The starting design is a 114-residue nanobody (VHH) directed at a thyroglobulin-like protein from Ornithodoros turicata. It settles into no reliable position on this target, whose sequence may represent a single domain. All structures and outcomes here come from structure prediction, and binding has not been measured.

Target sequence: MKDQRYDDMMPRCIVGFLNLTAMEKEMRSDNDTTLVGMDTPYCDPDGSYAPKQCKDDRCYCVRPDGRPYDNQDTVPRYSVEEQEMTCNCLREKELLSSAEVPMTMLIRTFLRHRCARNGNYLPLQCTTFSSCRCVDKDGFQNSPDVMVSERHSLPCYKREYDRYFREEIEEFE

Starting nanobody: QVQLVESGGGLVQAGGSLRLSCAASGSISSSYIMGWYRQAPGKQRELVAAINSPGFTIYADSVKGRFTLSRDNAKNTVYLQMNSLKPEDTAVYYCNVFRAGSYWGQGTQVTVSS

The predicted pose of the binder on its target:
Amino acid sequence: MKDQRYDDMMPRCIVGFLNLTAMEKEMRSDNDTTLVGMDTPYCDPDGSYAPKQCKDDRCYCVRPDGRPYDNQDTVPRYSVEEQEMTCNCLREKELLSSAEVPMTMLIRTFLRHRCARNGNYLPLQCTTFSSCRCVDKDGFQNSPDVMVSERHSLPCYKREYDRYFREEIEEFE
Amino acid sequence: QVQLVESGGGLVQAGGSLRLSCAASGSISSSYIMGWYRQAPGKQRELVAAINSPGFTIYADSVKGRFTLSRDNAKNTVYLQMNSLKPEDTAVYYCNVFRAGSYWGQGTQVTVSS
């Protein structure tokens, strides 16, 4: 149990926001202008960190406690890539860690969806029930289901996506 | 900040059907897990069915083949079609939305008479 104090604290995002505001005031003590680019965290209404955070010129996905996800790509701030970044795929997986959904059911179905490196849903989603579908960046289905063997007929299909679904492809084939 | 409006409960004979609906509104973004839980008197609340953003569903073993969960993504609404109802399905059914925490409806009573 590395960090039990987290469970007992005030909502973390609000604390992070207040700390950065205090640092900004200290940096103004020599009558320089406020440092441009001092970034405050984005908070959800419940005091947790919003899924997407930006620091300096880059944006990235975080857990509700503000910790970044491993193995993600960052995107340039204010870019088209940043406008498209929702981080919702990673957040859906994080929500599945809650104790309110039985893990065995999660493993068979919900934990098989795949996230792209920017934290969005991978456009192709396949299951061990021998079907694939396309989804938009928010994860909503936007094509009919097809058999895994027919996945190449989907408009979202790219060959590089196959590595995400090796079990599903091998089990069927 | 998320409001859940449940409907469709009631009294039904064994073998009958009901359709529950739950609409989520308020300060919500896309990418939710929505579902239904139920609680009978003196029992723990149990998952009945859930659907994720890509549309994949899970069901409790006790309802598989009888209940069908679907979602209208544009309306953030889920529907639970309950067929072949049994007296043991009698419970308060709660809608749930998982996003940065859980949001719960107030519950709707389903009573299945023998």
């Amino acid at each position: 149990m590395k960090d039990q104090r987290y469970d007992d604290m005030m909502p973390r995002c609000i604390v992070g926001f207040l700390n950065l505001t205090a640092m900004e005031k200290e940096m103004r003590s020599d009558n320089d202008t406020t440092l441009v680019g001092m970034d405050t965290p984005y908070c959800d209404p419940d005091g947790s960190y919003a899924p997407k955070q930006c620091k300096d010129d880059r944006c990235y996905c975080v857990r509700p406690d503000g910790r970044p996800y491993d193995n993600q790509d960052t995107v340039p701030r204010y870019s088209v890539e940043e406008q498209e970044m929702t981080c919702n795929c990673l957040r859906e997986k994080e929500l599945l860690s809650s104790a309110e959904v039985p893990m065995t059911m999660l493993i068979r179905t919900f934990l098989r969806h795949r996230c792209a490196r920017n934290g969005n849903y991978l456009p192709l989603q396949c299951t061990t029930f021998s079907s694939c579908r396309c989804v938009d960046k928010d994860g909503f289905q936007n094509s009919p289901d097809v058999m895994v063997s027919e996945r190449h007929s989907l408009p979202c299909y790219k060959r590089e996506y196959d590595r995400y679904f090796r079990e599903e492809i091998e089990e069927f084939e | 900040q998320v409001q859940l409006v449940e409907s469709g409960g009631g009294l039904v004979q064994a073998g009958g059907s009901l359709r529950l609906s739950c609409a989520a509104s308020g300060s919500i973004s896309s990418s939710y897990i929505m579902g239904w839980y139920r609680q009978a008197p003196g029992k723990q609340r149990e998952l009945v069915a859930a659907i994720n953003s890509p549309g994949f569903t899970i069901y409790a073993d006790s309802v598989k083949g009888r209940f069908t969960l679907s979602r209208d993504n544009a309306k953030n609404t889920v529907y639970l079609q309950m067929n072949s109802l049994k007296p043991e399905d009698t419970a308060v059914y709660y809608c749930n939305v998982f996003r940065a925490g859980s949001y719960w409806g107030q519950g709707t009573q389903v009573t299945v008479s023998s």

Residues are numbered sequentially along each chain, not by an antibody scheme. All mutations are in the nanobody, and each mutant is built on and compared with the baseline, the best design up to that point.

## Mutant 1

A50→Y and N52→S, both in CDR2, are predicted to improve binding. The nanobody now adopts a defined pose, with S52 lying against target H113 and hydrogen-bonding to it. Y50 finds no consistent partner. The serine hydroxyl may help position the loop, but the two effects cannot be separated. This mutant becomes the baseline.

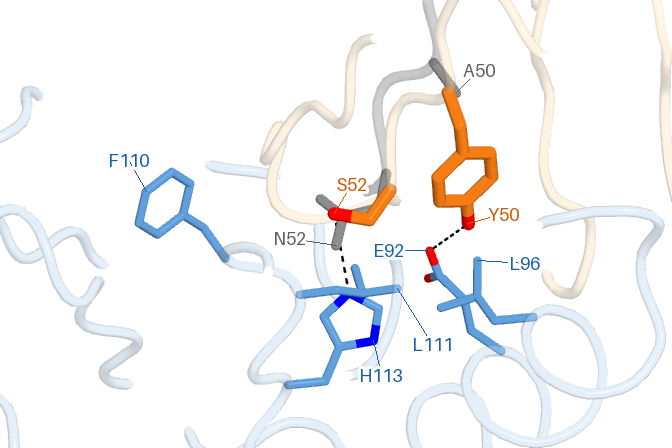
N52→S and A50→Y near target E92, L96, F110, L111 and H113, with old side chains gray, new ones orange and target residues blue. Here and below, any dashes link polar atoms that lie close in one sampled model; the text follows the consensus of the predictions, so the two can differ.

## Mutant 2

With S30→Y in CDR1 and Y50→N and F56→L in CDR2, predicted binding is sharply reduced. The defined pose disappears. In the baseline, S30 hydrogen-bonds to target N88, F56 rests against target H113, Q125, T127 and R133, and Y50 has no stable contact. Tyrosine may be too long to reproduce the serine's bond, and leucine lacks the ring's broad face. The baseline stands.

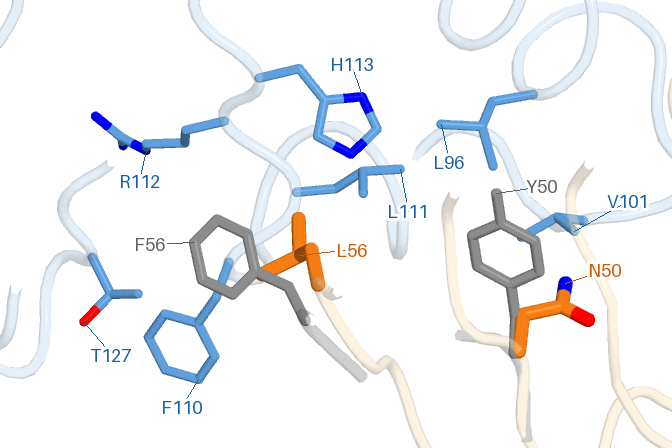
F56→L and Y50→N, overlaid on the baseline pose, near target L96, F110, L111, H113 and T127.

## Mutant 3

The pair G55→T (CDR2) and Y103→R (CDR3) comes out far behind in the prediction and is discarded. Baseline G55 only grazes target R133, as Y103 does target D46, so these contacts hardly explain why the mutant cannot be placed reliably. One possibility is that branched threonine resists a backbone turn that glycine permits.

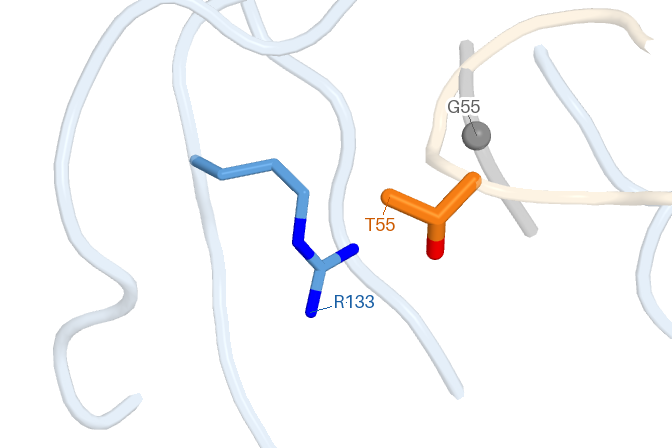
G55→T beside target R133.

## Mutant 4

Combining S27→R (CDR1), S52→H (CDR2) and F98→W (CDR3) is expected to reduce affinity greatly. No dependable pose remains. The baseline sets S27 against target P45, bonds S52 to target H113, and lays F98 across target L95, S98 and A99. Each replacement is larger, making crowding plausible at any of these sites. None is kept.

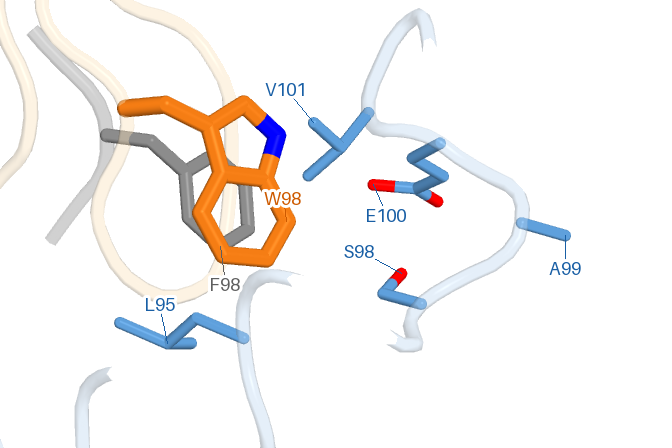
F98→W near target L95, S98, A99, E100 and V101.

## Mutant 5

The mutant carrying I33→V (CDR1) with S52→N and P54→D (CDR2) is predicted to bind far more weakly. Its placement becomes uncertain. Baseline I33 contacts target E92 and L96, and S52 bonds to target H113. P54 sits against target H113 and Y121, with a backbone hydrogen bond to target R133. Valine shortens a hydrophobic contact, while aspartate trades a rigid ring for a charge; either could contribute. The baseline is retained.

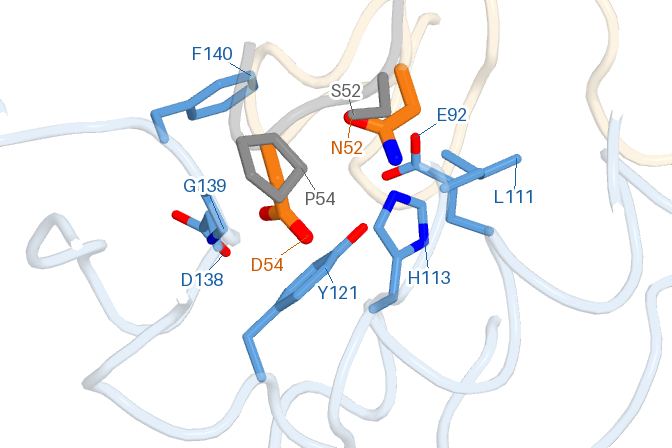
P54→D and S52→N, overlaid on the baseline pose, near target E92, H113, Y121 and F140.

## Mutant 6

Y32→L (CDR1) together with G55→A (CDR2) is predicted to impair binding severely. The pose is lost, although baseline Y32 merely brushes target L95 and G55 scarcely reaches target R133. Both substitutions of G55 accompany a lost pose, which suggests a backbone role, but neither is tested alone. The pair is dropped.

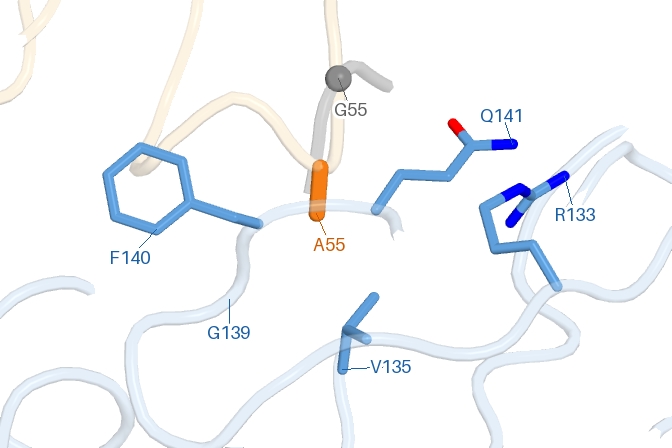
G55→A near target R133, V135, G139, F140 and Q141.

## Mutant 7

With Y32→N (CDR1) and Y50→L (CDR2), the nanobody comes out ahead in the prediction. N32 exchanges the tyrosine's marginal contact with target L95 for a backbone hydrogen bond to target E92 and packing against target F140. L50 reaches target F110, a suitable hydrophobic partner, where tyrosine had none.

Nanobody S53 and P54 also gain target Y121 and V135, respectively, while S31 loses target N88 and R91, and F98 loses target S98. The smaller side chains may let the loops seat better. Both are carried forward.

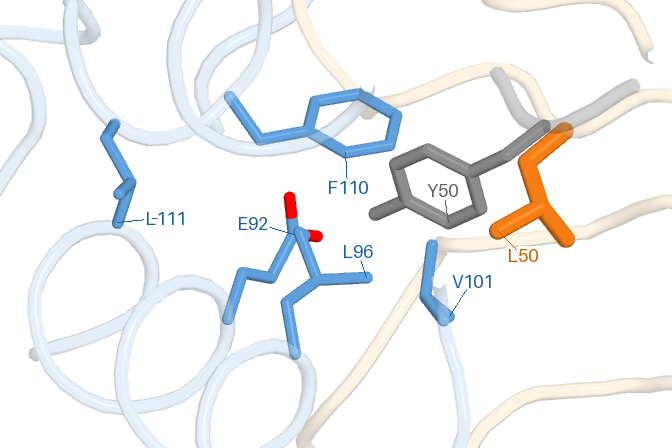
Y50→L near target E92, L96, V101, F110 and L111.

## Mutant 8

Predicted binding falls steeply with S52→K and Y59→V in CDR2. No stable arrangement emerges. Baseline S52 fits against target F110 and hydrogen-bonds to target H113, whereas Y59 makes only a glancing contact with target M105. A long, charged lysine may not fit the serine's place, though valine could also disturb the nanobody itself. Mutant 7 remains the baseline.

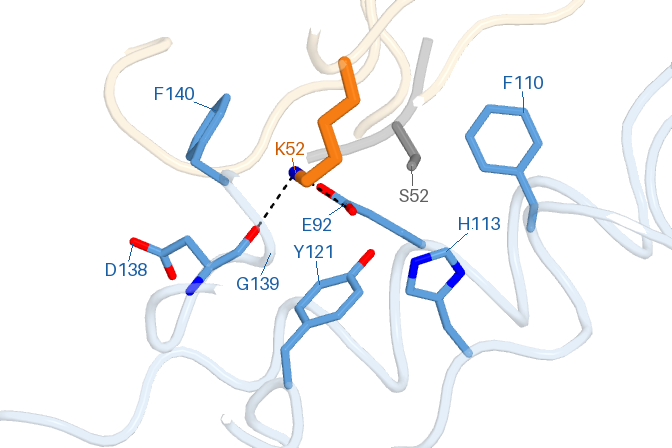
S52→K near target E92, F110, H113, Y121 and F140.

## Mutant 9

I51→K (CDR2) and G101→L (CDR3) are expected to reduce affinity substantially. The mutant has no well-defined pose. Baseline I51 only skims target F110, and G101 makes a backbone hydrogen bond to target D46. This isoleucine usually points into a nanobody's core, where a charge would be costly, and leucine may suit the acidic surroundings of target D46 poorly. Neither is retained.

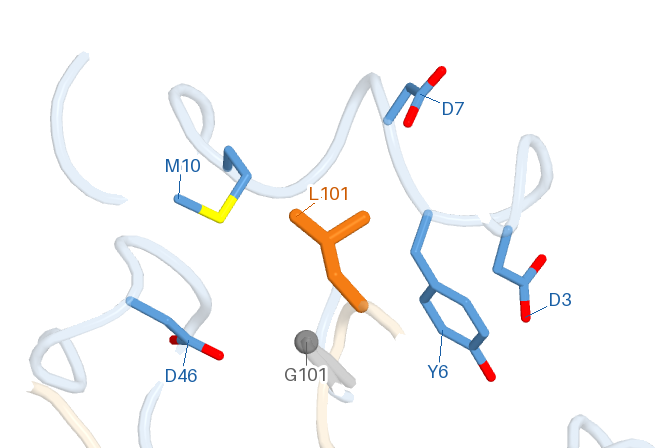
G101→L near target D3, Y6, D7, M10 and D46.

## Mutant 10

The CDR2 combination L50→A, S52→N and I58→A is predicted to bind more tightly. The pose shifts toward target L111. A50 gives up the leucine's contact with target F110 and lightly touches L111, while A58 meets L111 in place of target M105, T109 and F110. N52 replaces the serine's bond to target H113 with one to the backbone of target R112, and lies against L111 and H113.

Nanobody P54 trades target H113 and V135 for Q125, F56 gains target C126, and S53 loses target Y121. The alanines may make room for this arrangement, and the return of N52 suggests that it was not the sole problem in mutant 5. This becomes the baseline.

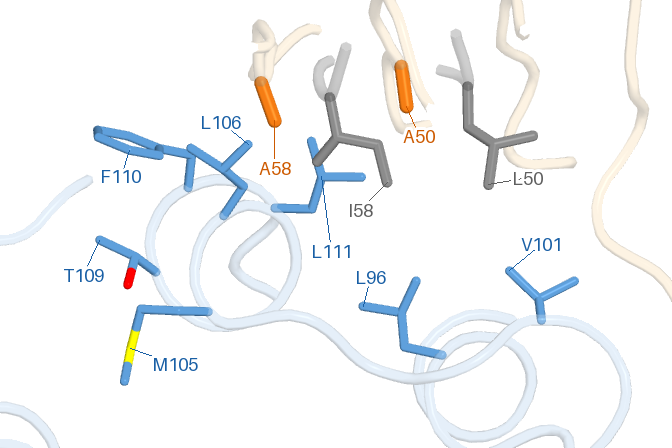
I58→A and L50→A near target M105, T109, F110 and L111.

## Mutant 11

Introducing I33→N (CDR1), N52→A and F56→E (CDR2) leaves the design far behind in the prediction. It can no longer be placed with confidence. Asparagine puts a polar group where I33 meets target E92 and L96, and alanine cannot supply the side-chain amide of N52 near target R112. Glutamate removes the ring that spans target L111, R112, Q125, C126, T127 and R133, and the nearby arginines apparently do not compensate. The baseline holds.

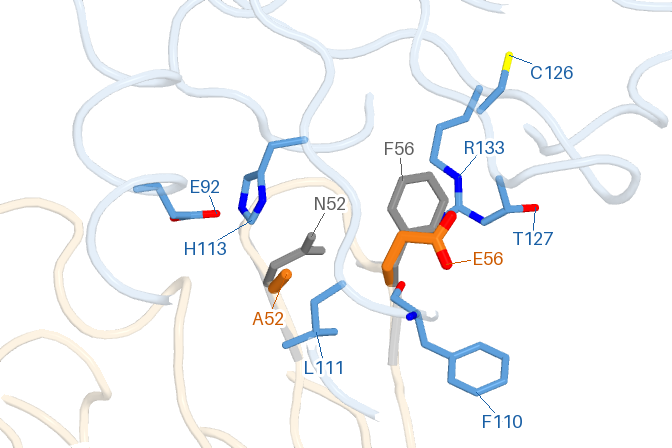
F56→E and N52→A, overlaid on the baseline pose, near target L111, H113, C126, T127 and R133.

## Mutant 12

N52→S (CDR2) with A100→P (CDR3) is predicted to impair binding. In a shifted pose, S52 contacts target F110 but loses the asparagine's hold on target L111, R112 and H113. P100 meets target Y6, whereas alanine grazed target L95.

Nanobody S29 gains target D44, P54 takes over target G139 and F140 from S53, and N32 loses its backbone bond to target E92. The lost hydrogen bonds may outweigh the new packing, suggesting that the value of serine at 52 depends on its neighbors. The pair is not adopted.

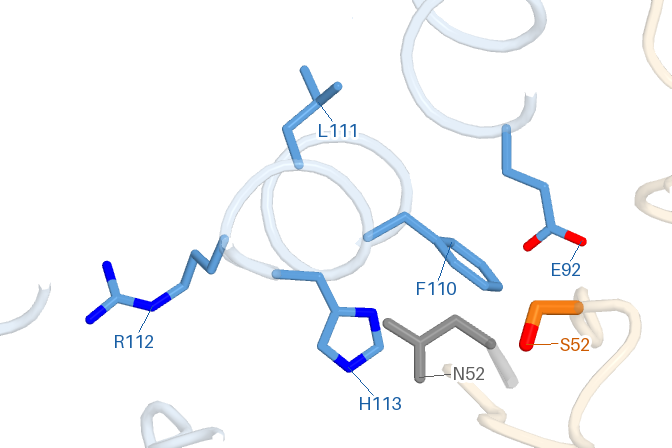
N52→S near target E92, F110, L111, R112 and H113.

## Mutant 13

For N52→E (CDR2) with F98→L and A100→P (CDR3), predicted binding is greatly reduced. The pose dissolves. Glutamate cannot donate a side-chain hydrogen bond to the backbone of target R112, and may be repelled by target E92. Leucine offers less surface than F98 does to target L96, V101 and I107. P100 replaces a slight contact with target L95 but allowed a pose in mutant 12, so it is probably not the only cause. Mutant 10 stays the baseline.

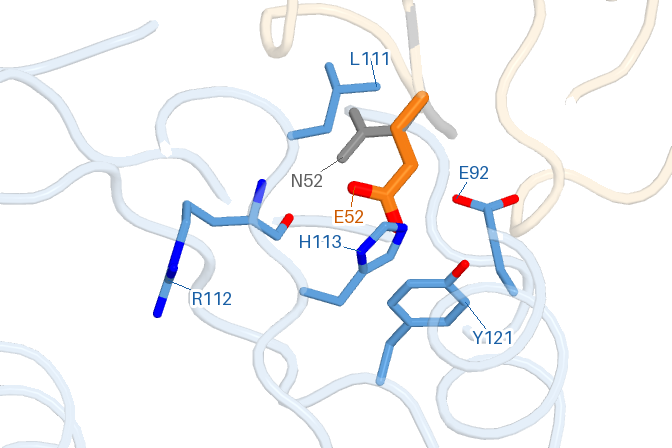
N52→E, overlaid on the baseline pose, near target E92, L111, R112, H113 and Y121.

## Mutant 14

S31→R (CDR1) plus F56→Y (CDR2) is predicted to bind much more weakly. The nanobody takes up a different pose. R31 contacts target N88, whereas serine just brushed target E92. Y56 lies against target F110 and H113, away from the phenylalanine's site at target L111, R112, Q125 to T127 and R133. That site may lack room for a hydroxyl, although the arginine could also drive the move. Both mutations are discarded.

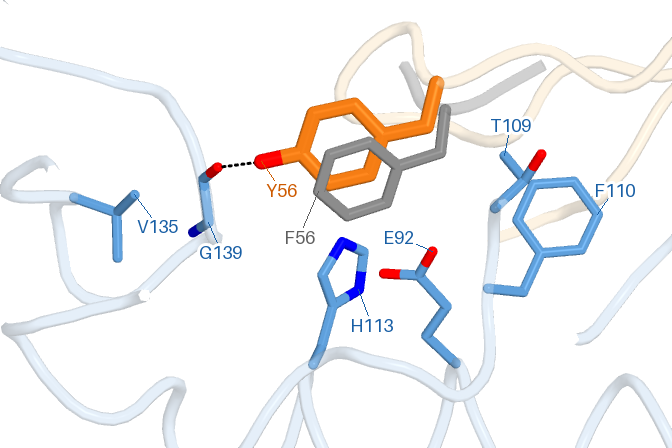
F56→Y, with the baseline nanobody overlaid on the new pose, near target E92, T109, F110 and H113.

## Mutant 15

A50→Y (CDR2) and G101→R (CDR3) are expected to enhance affinity. Y50 reaches target I107, whereas alanine only skimmed target L111; unlike in mutant 1, the ring now has a hydrophobic partner. R101 grazes target D46 instead of the glycine's faint contact with target E100. Its charge may suit this acidic region, but no salt bridge is evident.

Nanobody Q1 and S30 gain target P45 and P51, respectively, and L47 moves from target I107 to P102. This mutant becomes the baseline.

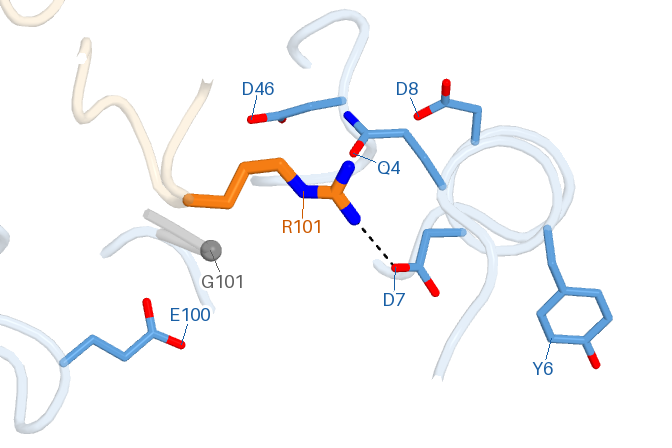
G101→R near target Q4, Y6, D7, D8, D46 and E100.

## Mutant 16

With P54→A (CDR2), F98→N and A100→G (CDR3), the design comes out far behind in the prediction. The pose shifts. A54 keeps target Y121 and the backbone bond to target R133 and adds a backbone bond to target G139, but loses target Q125. N98 only brushes target L95 and A99, where phenylalanine lay firmly against target L95, S98 and V101. Position 100 remains peripheral.

Nanobody S31, I33 and L47 gain target R91, L95 and V101, respectively, while S30, N32 and S53 lose target P51, F140 and G139. Losing the aromatic ring at 98 is a plausible cause, though it is not isolated. The baseline is kept.

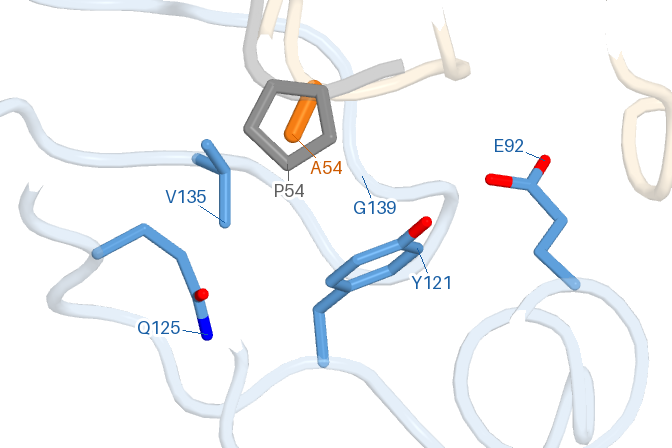
P54→A near target E92, Y121, Q125, V135 and G139.

## Preferences of the target

Mutant 15 is the best design overall. It comes out far ahead of the start in the prediction, with a confidently modelled interface, and differs by Y32→N, A50→Y, I58→A and G101→R.

Final nanobody: QVQLVESGGGLVQAGGSLRLSCAASGSISSSNIMGWYRQAPGKQRELVAYINSPGFTAYADSVKGRFTLSRDNAKNTVYLQMNSLKPEDTAVYYCNVFRARSYWGQGTQVTVSS

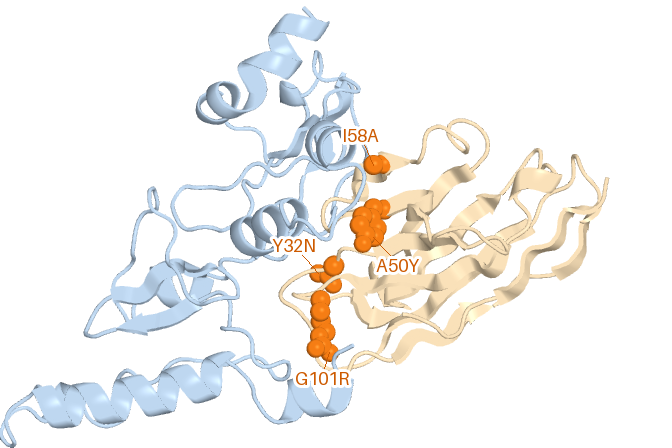
The final complex, with the target pale blue, the nanobody pale orange and side chains that differ from the start as orange spheres.

The predictions favor hydrophobic cover for the target's helices and the adjoining loop: nanobody I33 at target L96, F98 at L95 and V101, Y50 at I107, and framework Y37 and L47 at P102. In CDR2, they favor rigid P54 against target Y121 and Q125, and the unsubstituted ring of F56 between target L111, T127 and R133, with small A58 alongside.

Compact polar residues are favored for the hydrogen bonds: nanobody N32 and S53 at target E92, and N52 at the backbone of target R112. Target F140 is met by nanobody N32, S53, R71 and N73. The best size at position 50 appears to depend on the pose.

The predictions argue against bulky or charged residues at nanobody position 52, charge at 51, 54 or 56, and replacing I33, G55, F56 or F98. Because every mutant combines mutations, these preferences are inferences from groups of changes.